# Side-chain changes in a minibinder against a fungal glutaredoxin-like protein

The target, a glutaredoxin-like protein from the Colletotrichum acutatum species complex: MFAPTRRLFQKVQPCRITLFSRDECGLCVRAKSALSNVWDRRPFAYTEVVITKPENKKWRDLYDFDVPVIHISKAEAPEEDVKLVGKAVKLMHRFDPDQIEAKMDQVEGGK

The starting 93-residue minibinder: FRELFMSLDFDEARRRGVSPSIMIDLYLLIIAEFIRRLRRVRSREAARIRRNLIRAYNWFLEYGRSGDEDILERAKHILNVYKEYYEEILENQ

Here is the predicted structure of the unmutated complex.
């Protein structure tokens, strides 16, 4: 039983990682460093949601005590929705490059 | 009391030679007092804040046993976020 031709489509359809962060957050700085480390080897689409901005209040109400938080999805996944966070592939508080890559593998494997 | 909480800085106290056990005990007392005060505020937001303060309380206890700096950073983060809510929640009571 083969894995499907995942490797070919992986280069065309990379993961998207959304970072939920704020200013004055040491753990968020460490999260950005870990993300940069992974990106150097394994590029992904990247978006940052700064939860303290007024337009992001719904995310602030959800994640203020928990940042940094990342959601890992396929690049073509729908826009992040606060109502669907229970189903999101995510890491919270602190995570290292190996943990990030494991989640990327999970998303890219499709299961 | 508010002045003490708002000015409290674990890293500065440690730099000045205050023992971690003294700082942990002080934070536990302060957190327990805020949890008690928040029990009288009837709102979903107060309940959420109280649950997170309970988390911080337990993380300071765990830091005291383990010396794990990552746990300390998590606990400190919760208190920093709580400072943002402090006037909004407690001053309205």
């Amino acid at each position: 039983m083969f894995a499907p031709t995942r490797r070919l489509f992986q280069k065309v359809q990379p993961c998207r990682i959304t970072l939920f962060s704020r200013d004055e957050c040491g753990l968020c700085v460490r999260a950005k460093s870990a993300l940069s480390n992974v990106w150097d080897r394994r590029p992904f689409a990247y978006t940052e949601v700064v939860i303290t901005k007024p337009e992001n209040k719904k995310w602030r109400d959800l994640y203020d005590f928990d940042v940094p938080v990342i959601h890992i999805s396929k690049a073509e996944a729908p826009e992040e929705d606060v109502k669907l966070v229970g189903k999101a592939v995510k890491l919270m508080h602190r995570f290292d490059p190996d943990q990030i890559e494991a989640k990327m593998d999970q998303v890219e494997g499709g299961k | 009391f508010r002045e003490l909480f708002m000015s409290l800085d674990f890293d500065e106290a440690r730099r000045r030679g205050v023992s971690p056990s003294i700082m942990i005990d002080l934070y536990l007392l302060i957190i327990a007092e805020f949890i008690r005060r928040l029990r009288r505020v009837r709102s979903r937001e107060a309940a959420r804040i109280r649950r997170n303060l309970i988390r911080a309380y337990n993380w300071f206890l765990e830091y005291g046993r383990s010396g794990d700096e990552d746990i300390l950073e998590r606990a400190k983060h919760i208190l920093n976020v709580y400072k943002e809510y402090y006037e909004e929640i407690l001053e309205n009571q």

The binder's fourth and fifth helices gather around target Phe65, an aromatic residue flanked by Asp61, Asp64 and Asp66. The target's Arg22, Arg30, Arg60, His93 and Arg94 complete the site. All structures and binding effects described here come from prediction rather than measurement.

Each variant is built on and compared with the template, the best design so far, and is discarded unless it improves on it.

## Around target Asp64 and Phe65

With p.Arg48Leu/p.Asn52Asp/p.Glu84Ala, predicted affinity decreases. Binder Arg48 and Asn52 lie against target Phe65, with Arg48 also bonding to Asp64 and the Asp61 backbone, while binder Glu84 pairs with target Arg22 and Arg60. The variant docks differently: Leu48 meets target Val29 and Arg30, and the other new residues scarcely reach the target. Lost charge pairing may contribute, but no single change can be blamed.

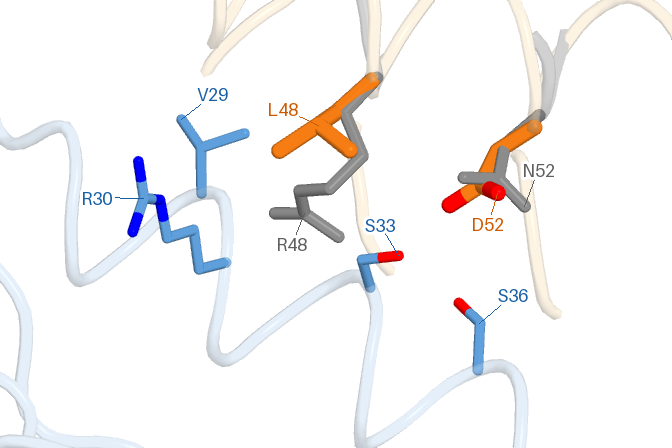
p.Arg48Leu/p.Asn52Asp near target Val29, Arg30, Ser33 and Ser36, with the old binder laid onto the new pose (old side chains gray, new orange, target residues blue). Each close-up shows one of several predicted models, with close polar atoms joined by dashes; the text follows the consensus of the predictions, so the two can differ.

Predicted affinity decreases sharply for p.His77Leu. Binder His77, in helix 5, rests on target Phe65 and hydrogen-bonds to the Asp64 backbone. Leucine's side chain cannot form that bond, which may be why no reliable binding mode emerges.

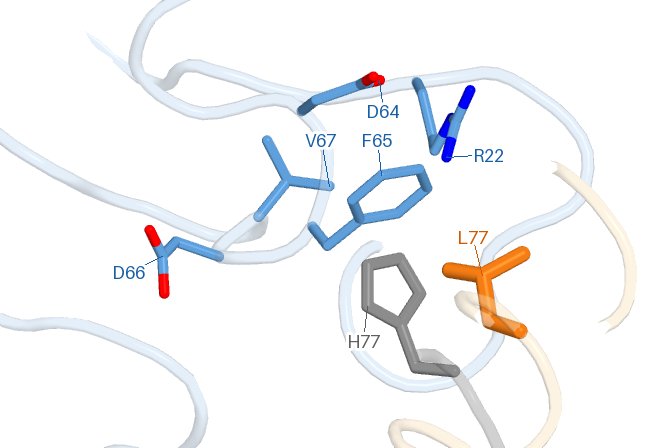
p.His77Leu with target Arg22, Asp64, Phe65, Asp66 and Val67.

The combination p.Ala56Val/p.Arg74Tyr/p.His77Leu also brings a large decrease in predicted affinity. In the template, binder Ala56 has no consistent contact and Arg74 only grazes target Leu27, His93 and Arg94. The complex is again uncertain, so the added changes evidently do not make up for losing His77.

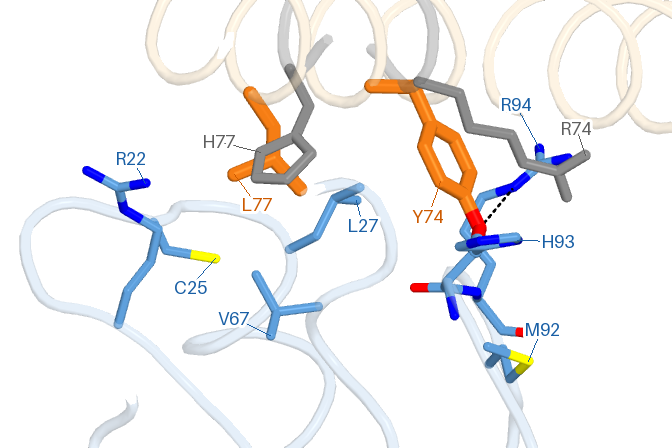
p.Arg74Tyr/p.His77Leu with target Arg22, Leu27, Val67, His93 and Arg94.

For p.Val81Ile, predicted affinity decreases. Binder Val81 touches target Asp64 and Phe65, whereas isoleucine keeps only Phe65. Binder Tyr85, a turn along helix 5, stops packing against both. Despite new contacts elsewhere, the extra methyl group appears to disturb a close fit.

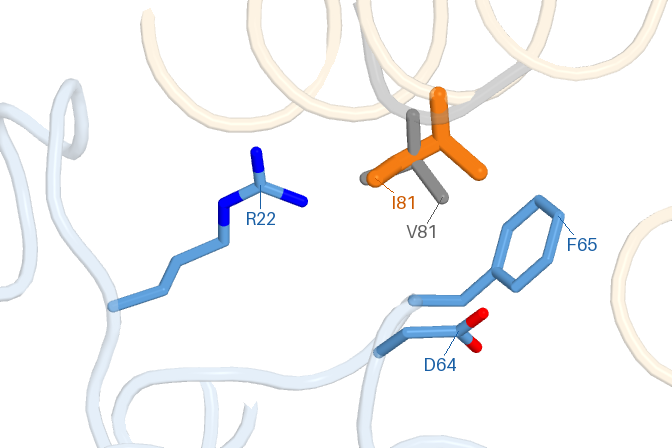
p.Val81Ile with target Arg22, Asp64 and Phe65.

## The target's arginines

Predicted affinity decreases with p.Asp70Glu. Binder Asp70, early in helix 5, forms salt bridges with target Arg30 and Arg94. The longer glutamate instead lies against target Gly26, Leu27 and Arg30, and the binder shifts, losing Arg48's contacts with target Asp61, Asp64 and Phe65. Conserving charge does not guarantee the same geometry.

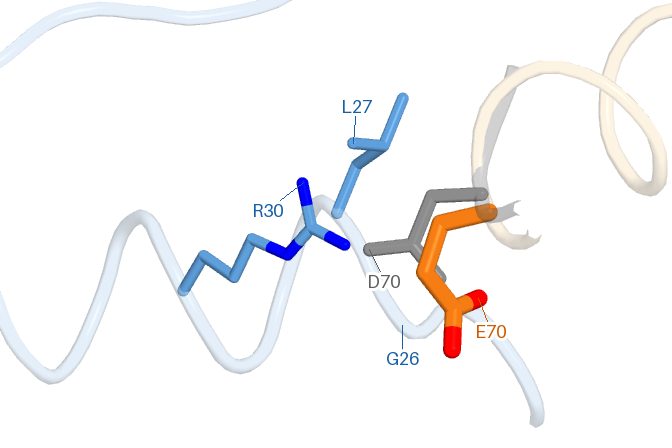
p.Asp70Glu with target Gly26, Leu27 and Arg30, the old binder laid onto the new pose.

The variant p.Asp70Glu/p.Tyr82Phe/p.Glu84Ile likewise shows a decrease in predicted affinity. Here Glu70 keeps the salt bridges to target Arg30 and Arg94, and binder position 82 brushes target Phe65 before and after. The clearest loss is at 84, where isoleucine cannot pair with target Arg22 and Arg60, though its effect is not isolated.

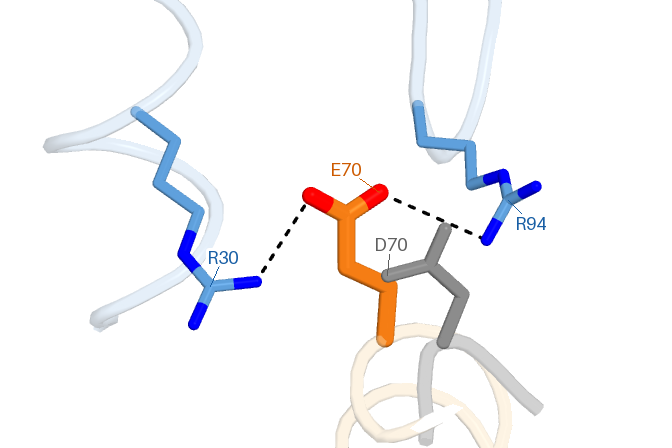
p.Asp70Glu with target Arg30 and Arg94.

A steep decrease in predicted affinity follows p.Ile49Leu/p.Glu84Ala. The changes reshape a helix 4 side chain touching target Phe65 and remove the carboxylate facing target Arg22 and Arg60. Either could matter, and the modelled complex is too uncertain to separate them.

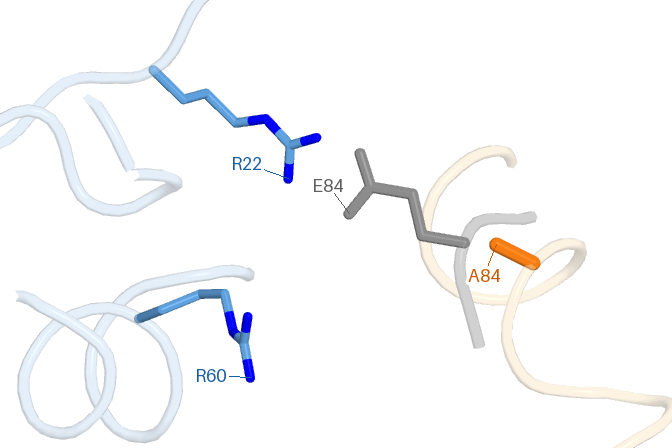
p.Glu84Ala with target Arg22 and Arg60.

## The binder's helices along target Asp61 to Asp66

With p.Arg48Gln, predicted affinity increases. Glutamine gives up arginine's contacts with target Asp61, Asp64 and Phe65 and makes no lasting ones itself. The binder shifts: its Glu62 pairs with target Arg94 and its Asp68 with Arg30, while Ile49 leaves Phe65 and Asp70 leaves Arg94. The benefit may lie in this rearrangement, since the local contacts do not explain it. This variant becomes the template.

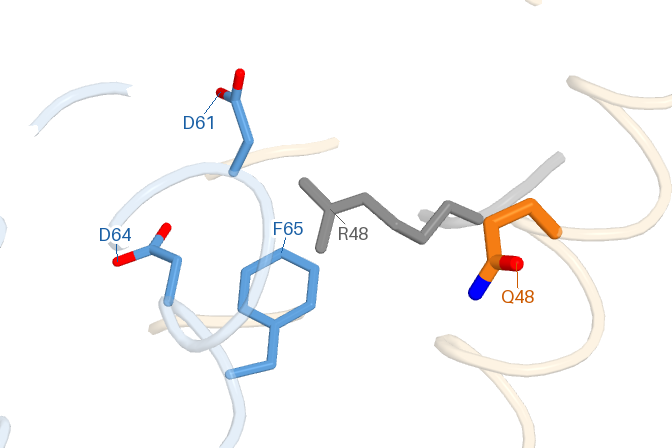
p.Arg48Gln with target Asp61, Asp64 and Phe65.

Predicted affinity decreases greatly for p.Arg55His/p.Arg74Met/p.His77Tyr. In the new template, binder Arg55 pairs with target Asp66, both Arg55 and Arg74 hydrogen-bond to the target backbone, and His77 bonds to Asp64. Replacing them together plausibly dismantles this polar network, and the binder finds no dependable placement.

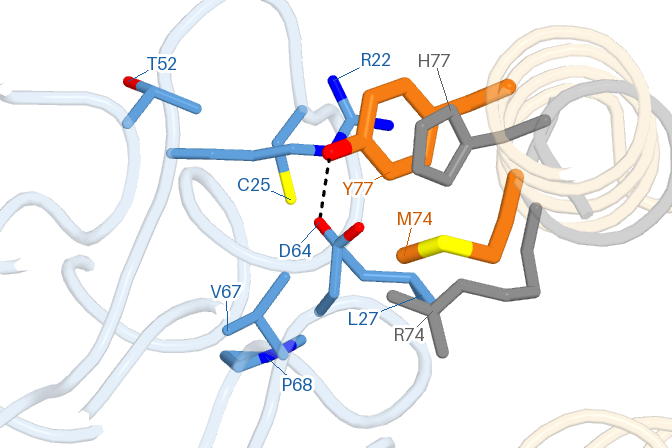
p.Arg74Met/p.His77Tyr with target Arg22, Leu27, Asp64 and Val67.

The pair p.Leu8Phe/p.Asn52Lys increases predicted affinity. Binder position 8, in a loop, has no regular target contact either way. Asn52 simply rests on target Phe65, but lysine's long chain keeps that contact while its amine reaches Asp64 and the Asp61 backbone, much as Arg48 originally did. The binder moves, bringing Ile49 and Leu53 onto Phe65 and breaking Arg55's salt bridge to Asp66. Lys52 is a plausible contributor, but is never tested alone. Both changes enter the template.

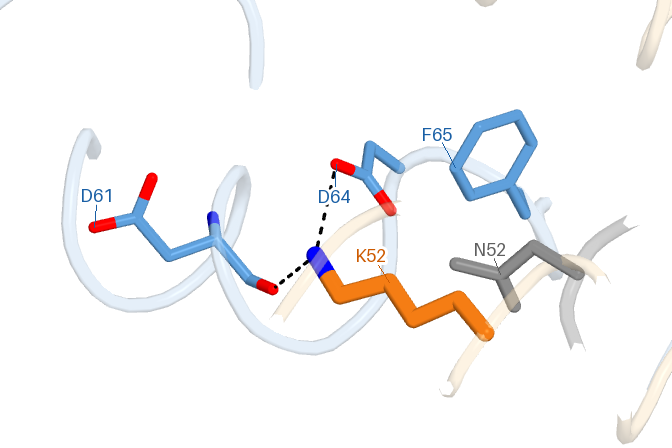
p.Asn52Lys with target Asp61, Asp64 and Phe65.

On this template, p.His77Leu causes a large decrease in predicted affinity. The binder shifts, and leucine touches target Val67 in place of histidine's contacts with Phe65 and the Asp64 backbone. Hydrophobic bulk seems a poor substitute for a ring that both packs and hydrogen-bonds.

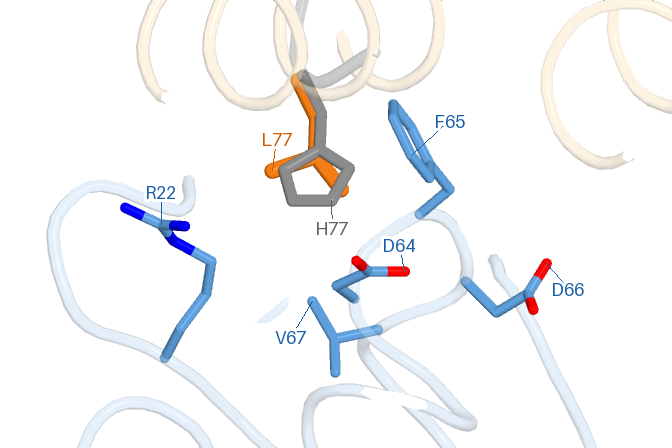
p.His77Leu with target Arg22, Asp64, Phe65, Asp66 and Val67.

For p.Ile49Val, predicted affinity decreases steeply. Binder Ile49 lies against target Phe65, and shortening it by one carbon leaves no trustworthy model of the complex. Together with the earlier leucine variant, this suggests that isoleucine's particular shape suits the spot.

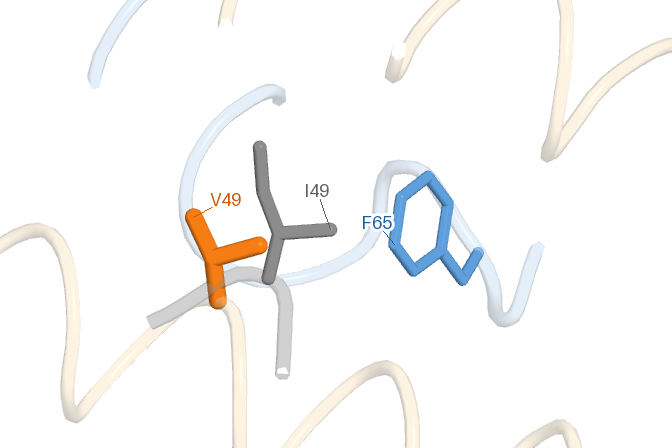
p.Ile49Val with target Phe65.

## The flanks of the site

The single change p.Glu84Leu greatly decreases predicted affinity. Leucine cannot replace binder Glu84's salt bridges to target Arg22 and Arg60, and the docking becomes uncertain. A need for negative charge here would also fit the variants carrying alanine or isoleucine.

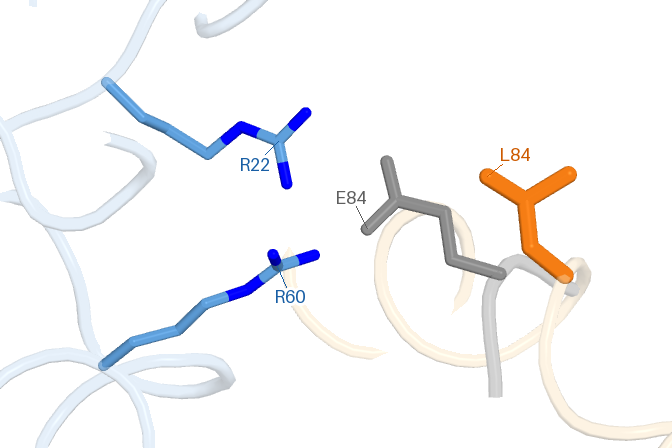
p.Glu84Leu with target Arg22 and Arg60, the variant laid onto the template's pose.

Predicted affinity decreases sharply with p.Ala56Ile/p.Trp59Tyr/p.His77Leu. In helix 4, binder Ala56 has no stable contact and Trp59 only skims target His93. No convincing complex forms. Losing His77's bond to the target Asp64 backbone could suffice, so little can be concluded about the other positions.

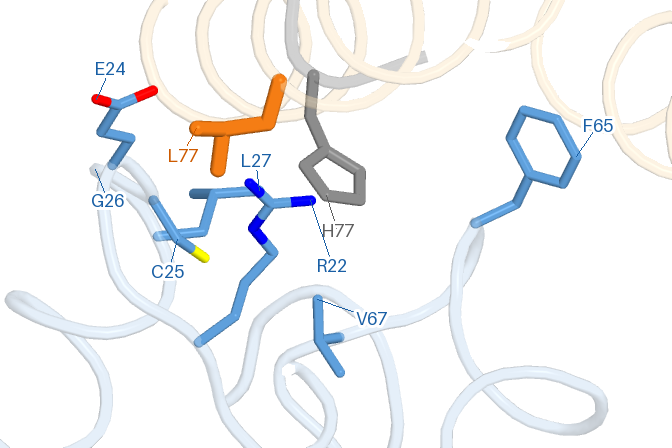
p.His77Leu with target Arg22, Leu27, Phe65 and Val67, the variant laid onto the template's pose.

With p.Leu53Arg/p.Glu69Leu/p.Glu73Lys comes a large decrease in predicted affinity. Binder Leu53 contacts target Phe65, Glu69 pairs with Arg30, and Glu73 lies on Leu27. The variant puts charge into a hydrophobic cluster and strips acids from a region near target arginines. Either may explain why its placement is unresolved.

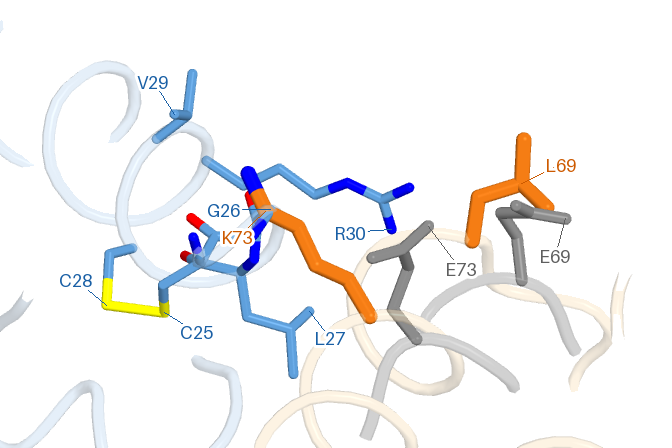
p.Glu69Leu/p.Glu73Lys with target Cys25, Gly26, Leu27 and Arg30, the variant laid onto the template's pose.

For p.Gln48Arg/p.Arg74Met/p.Asn80Asp, predicted affinity again decreases greatly. Restored Arg48 bonds to the target Asp61 backbone, and Asp80, replacing a noncontacting residue, just reaches target Arg22. Met74 still touches target His93 but lacks arginine's hydrogen bond to it and salt bridge to Asp66. Binder His77 also leaves Phe65, and Glu69 stops pairing with Arg30. These losses may outweigh the gains, though the changes' separate effects are unknown.

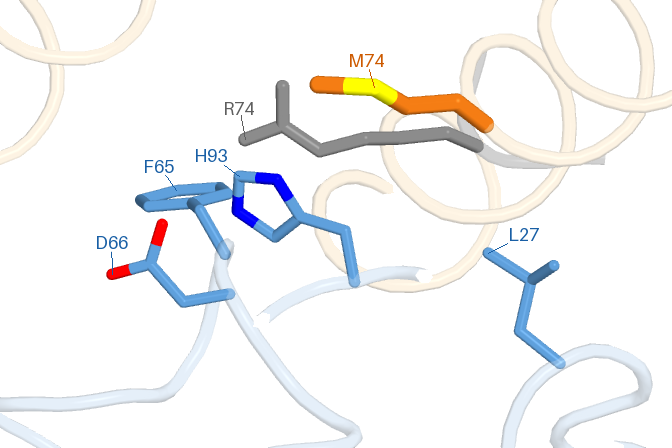
p.Arg74Met with target Leu27, Phe65, Asp66 and His93.

## Helix 5 and the region around target Arg30

Predicted affinity increases for p.Tyr27Phe/p.Glu69Asp/p.Tyr82Ile. Binder position 27, in helix 3, stays out of the interface. The shorter Asp69 keeps the salt bridge to target Arg30 without packing against it. Ile82 settles onto target Phe65, which tyrosine only brushed, and binder Arg74 gains a bond to the Phe65 backbone. Closer packing is a reasonable explanation, but the credit cannot be divided. All three changes join the template.

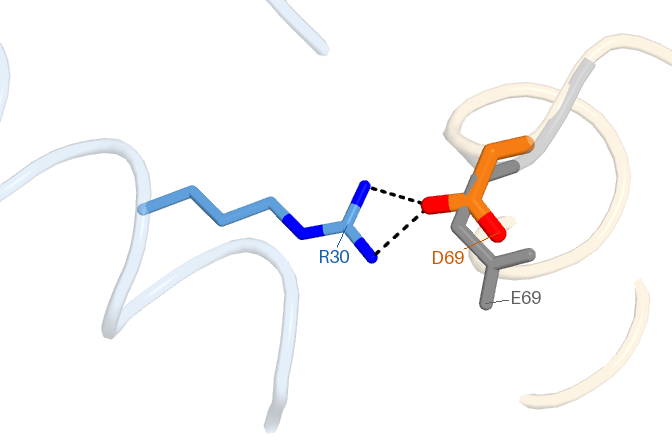
p.Glu69Asp with target Arg30.

The variant p.Ile49Arg/p.Asp70Glu/p.Glu73Met decreases predicted affinity by a wide margin. Arg49 loses isoleucine's contact with target Phe65, and Met73 touches target Cys25 instead of Leu27. Glu70 gains salt bridges to target Arg30 and Arg94, but binder Asp69 loses its own to Arg30, and Arg74 loses its bonds to target Asp66 and His93. The new charge pairs apparently fail to offset these losses.

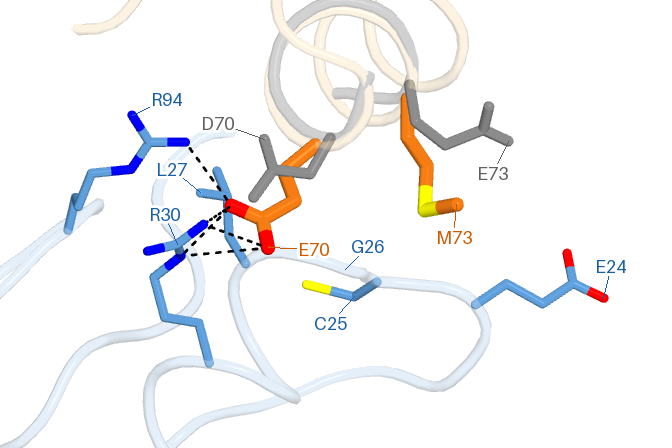
p.Asp70Glu/p.Glu73Met with target Cys25, Gly26, Leu27, Arg30 and Arg94, the old binder laid onto the new pose.

## What this target wants from a binder

The best design carries p.Leu8Phe/p.Tyr27Phe/p.Arg48Gln/p.Asn52Lys/p.Glu69Asp/p.Tyr82Ile. Its predicted affinity is far above that of the starting design, and its interface is modelled with confidence.

Its sequence: FRELFMSFDFDEARRRGVSPSIMIDLFLLIIAEFIRRLRRVRSREAAQIRRKLIRAYNWFLEYGRSGDDDILERAKHILNVIKEYYEEILENQ

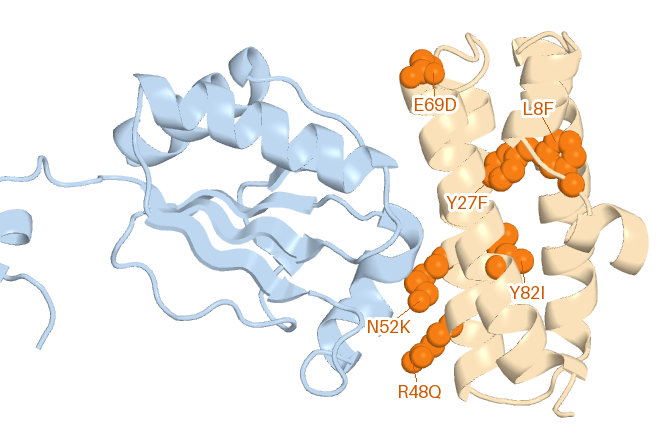
The whole final complex, with the target pale blue, the binder pale orange and side chains that differ from the start as orange spheres.

The predictions favor a snug hydrophobic cradle for target Phe65, built from binder Ile49, Leu53, Ile78, Val81, Ile82 and Tyr85. Beside it, they favor polar groups that reach the target's acids and backbone: Lys52, His77 and Tyr85 toward Asp64, and Arg74 toward Asp66, His93 and the Phe65 backbone. Neutral glutamine is preferred to arginine at binder position 48. The target's arginines call for acids, with binder Glu84 facing Arg22 and Arg60, Asp69 facing Arg30, and Asp68 facing Arg94.

The predictions argue most directly against leucine at binder positions 77 and 84, shortening Ile49, enlarging Val81 and lengthening Asp70. Evidence from combined changes also discourages removing Arg74 or putting charge at 49 or 53.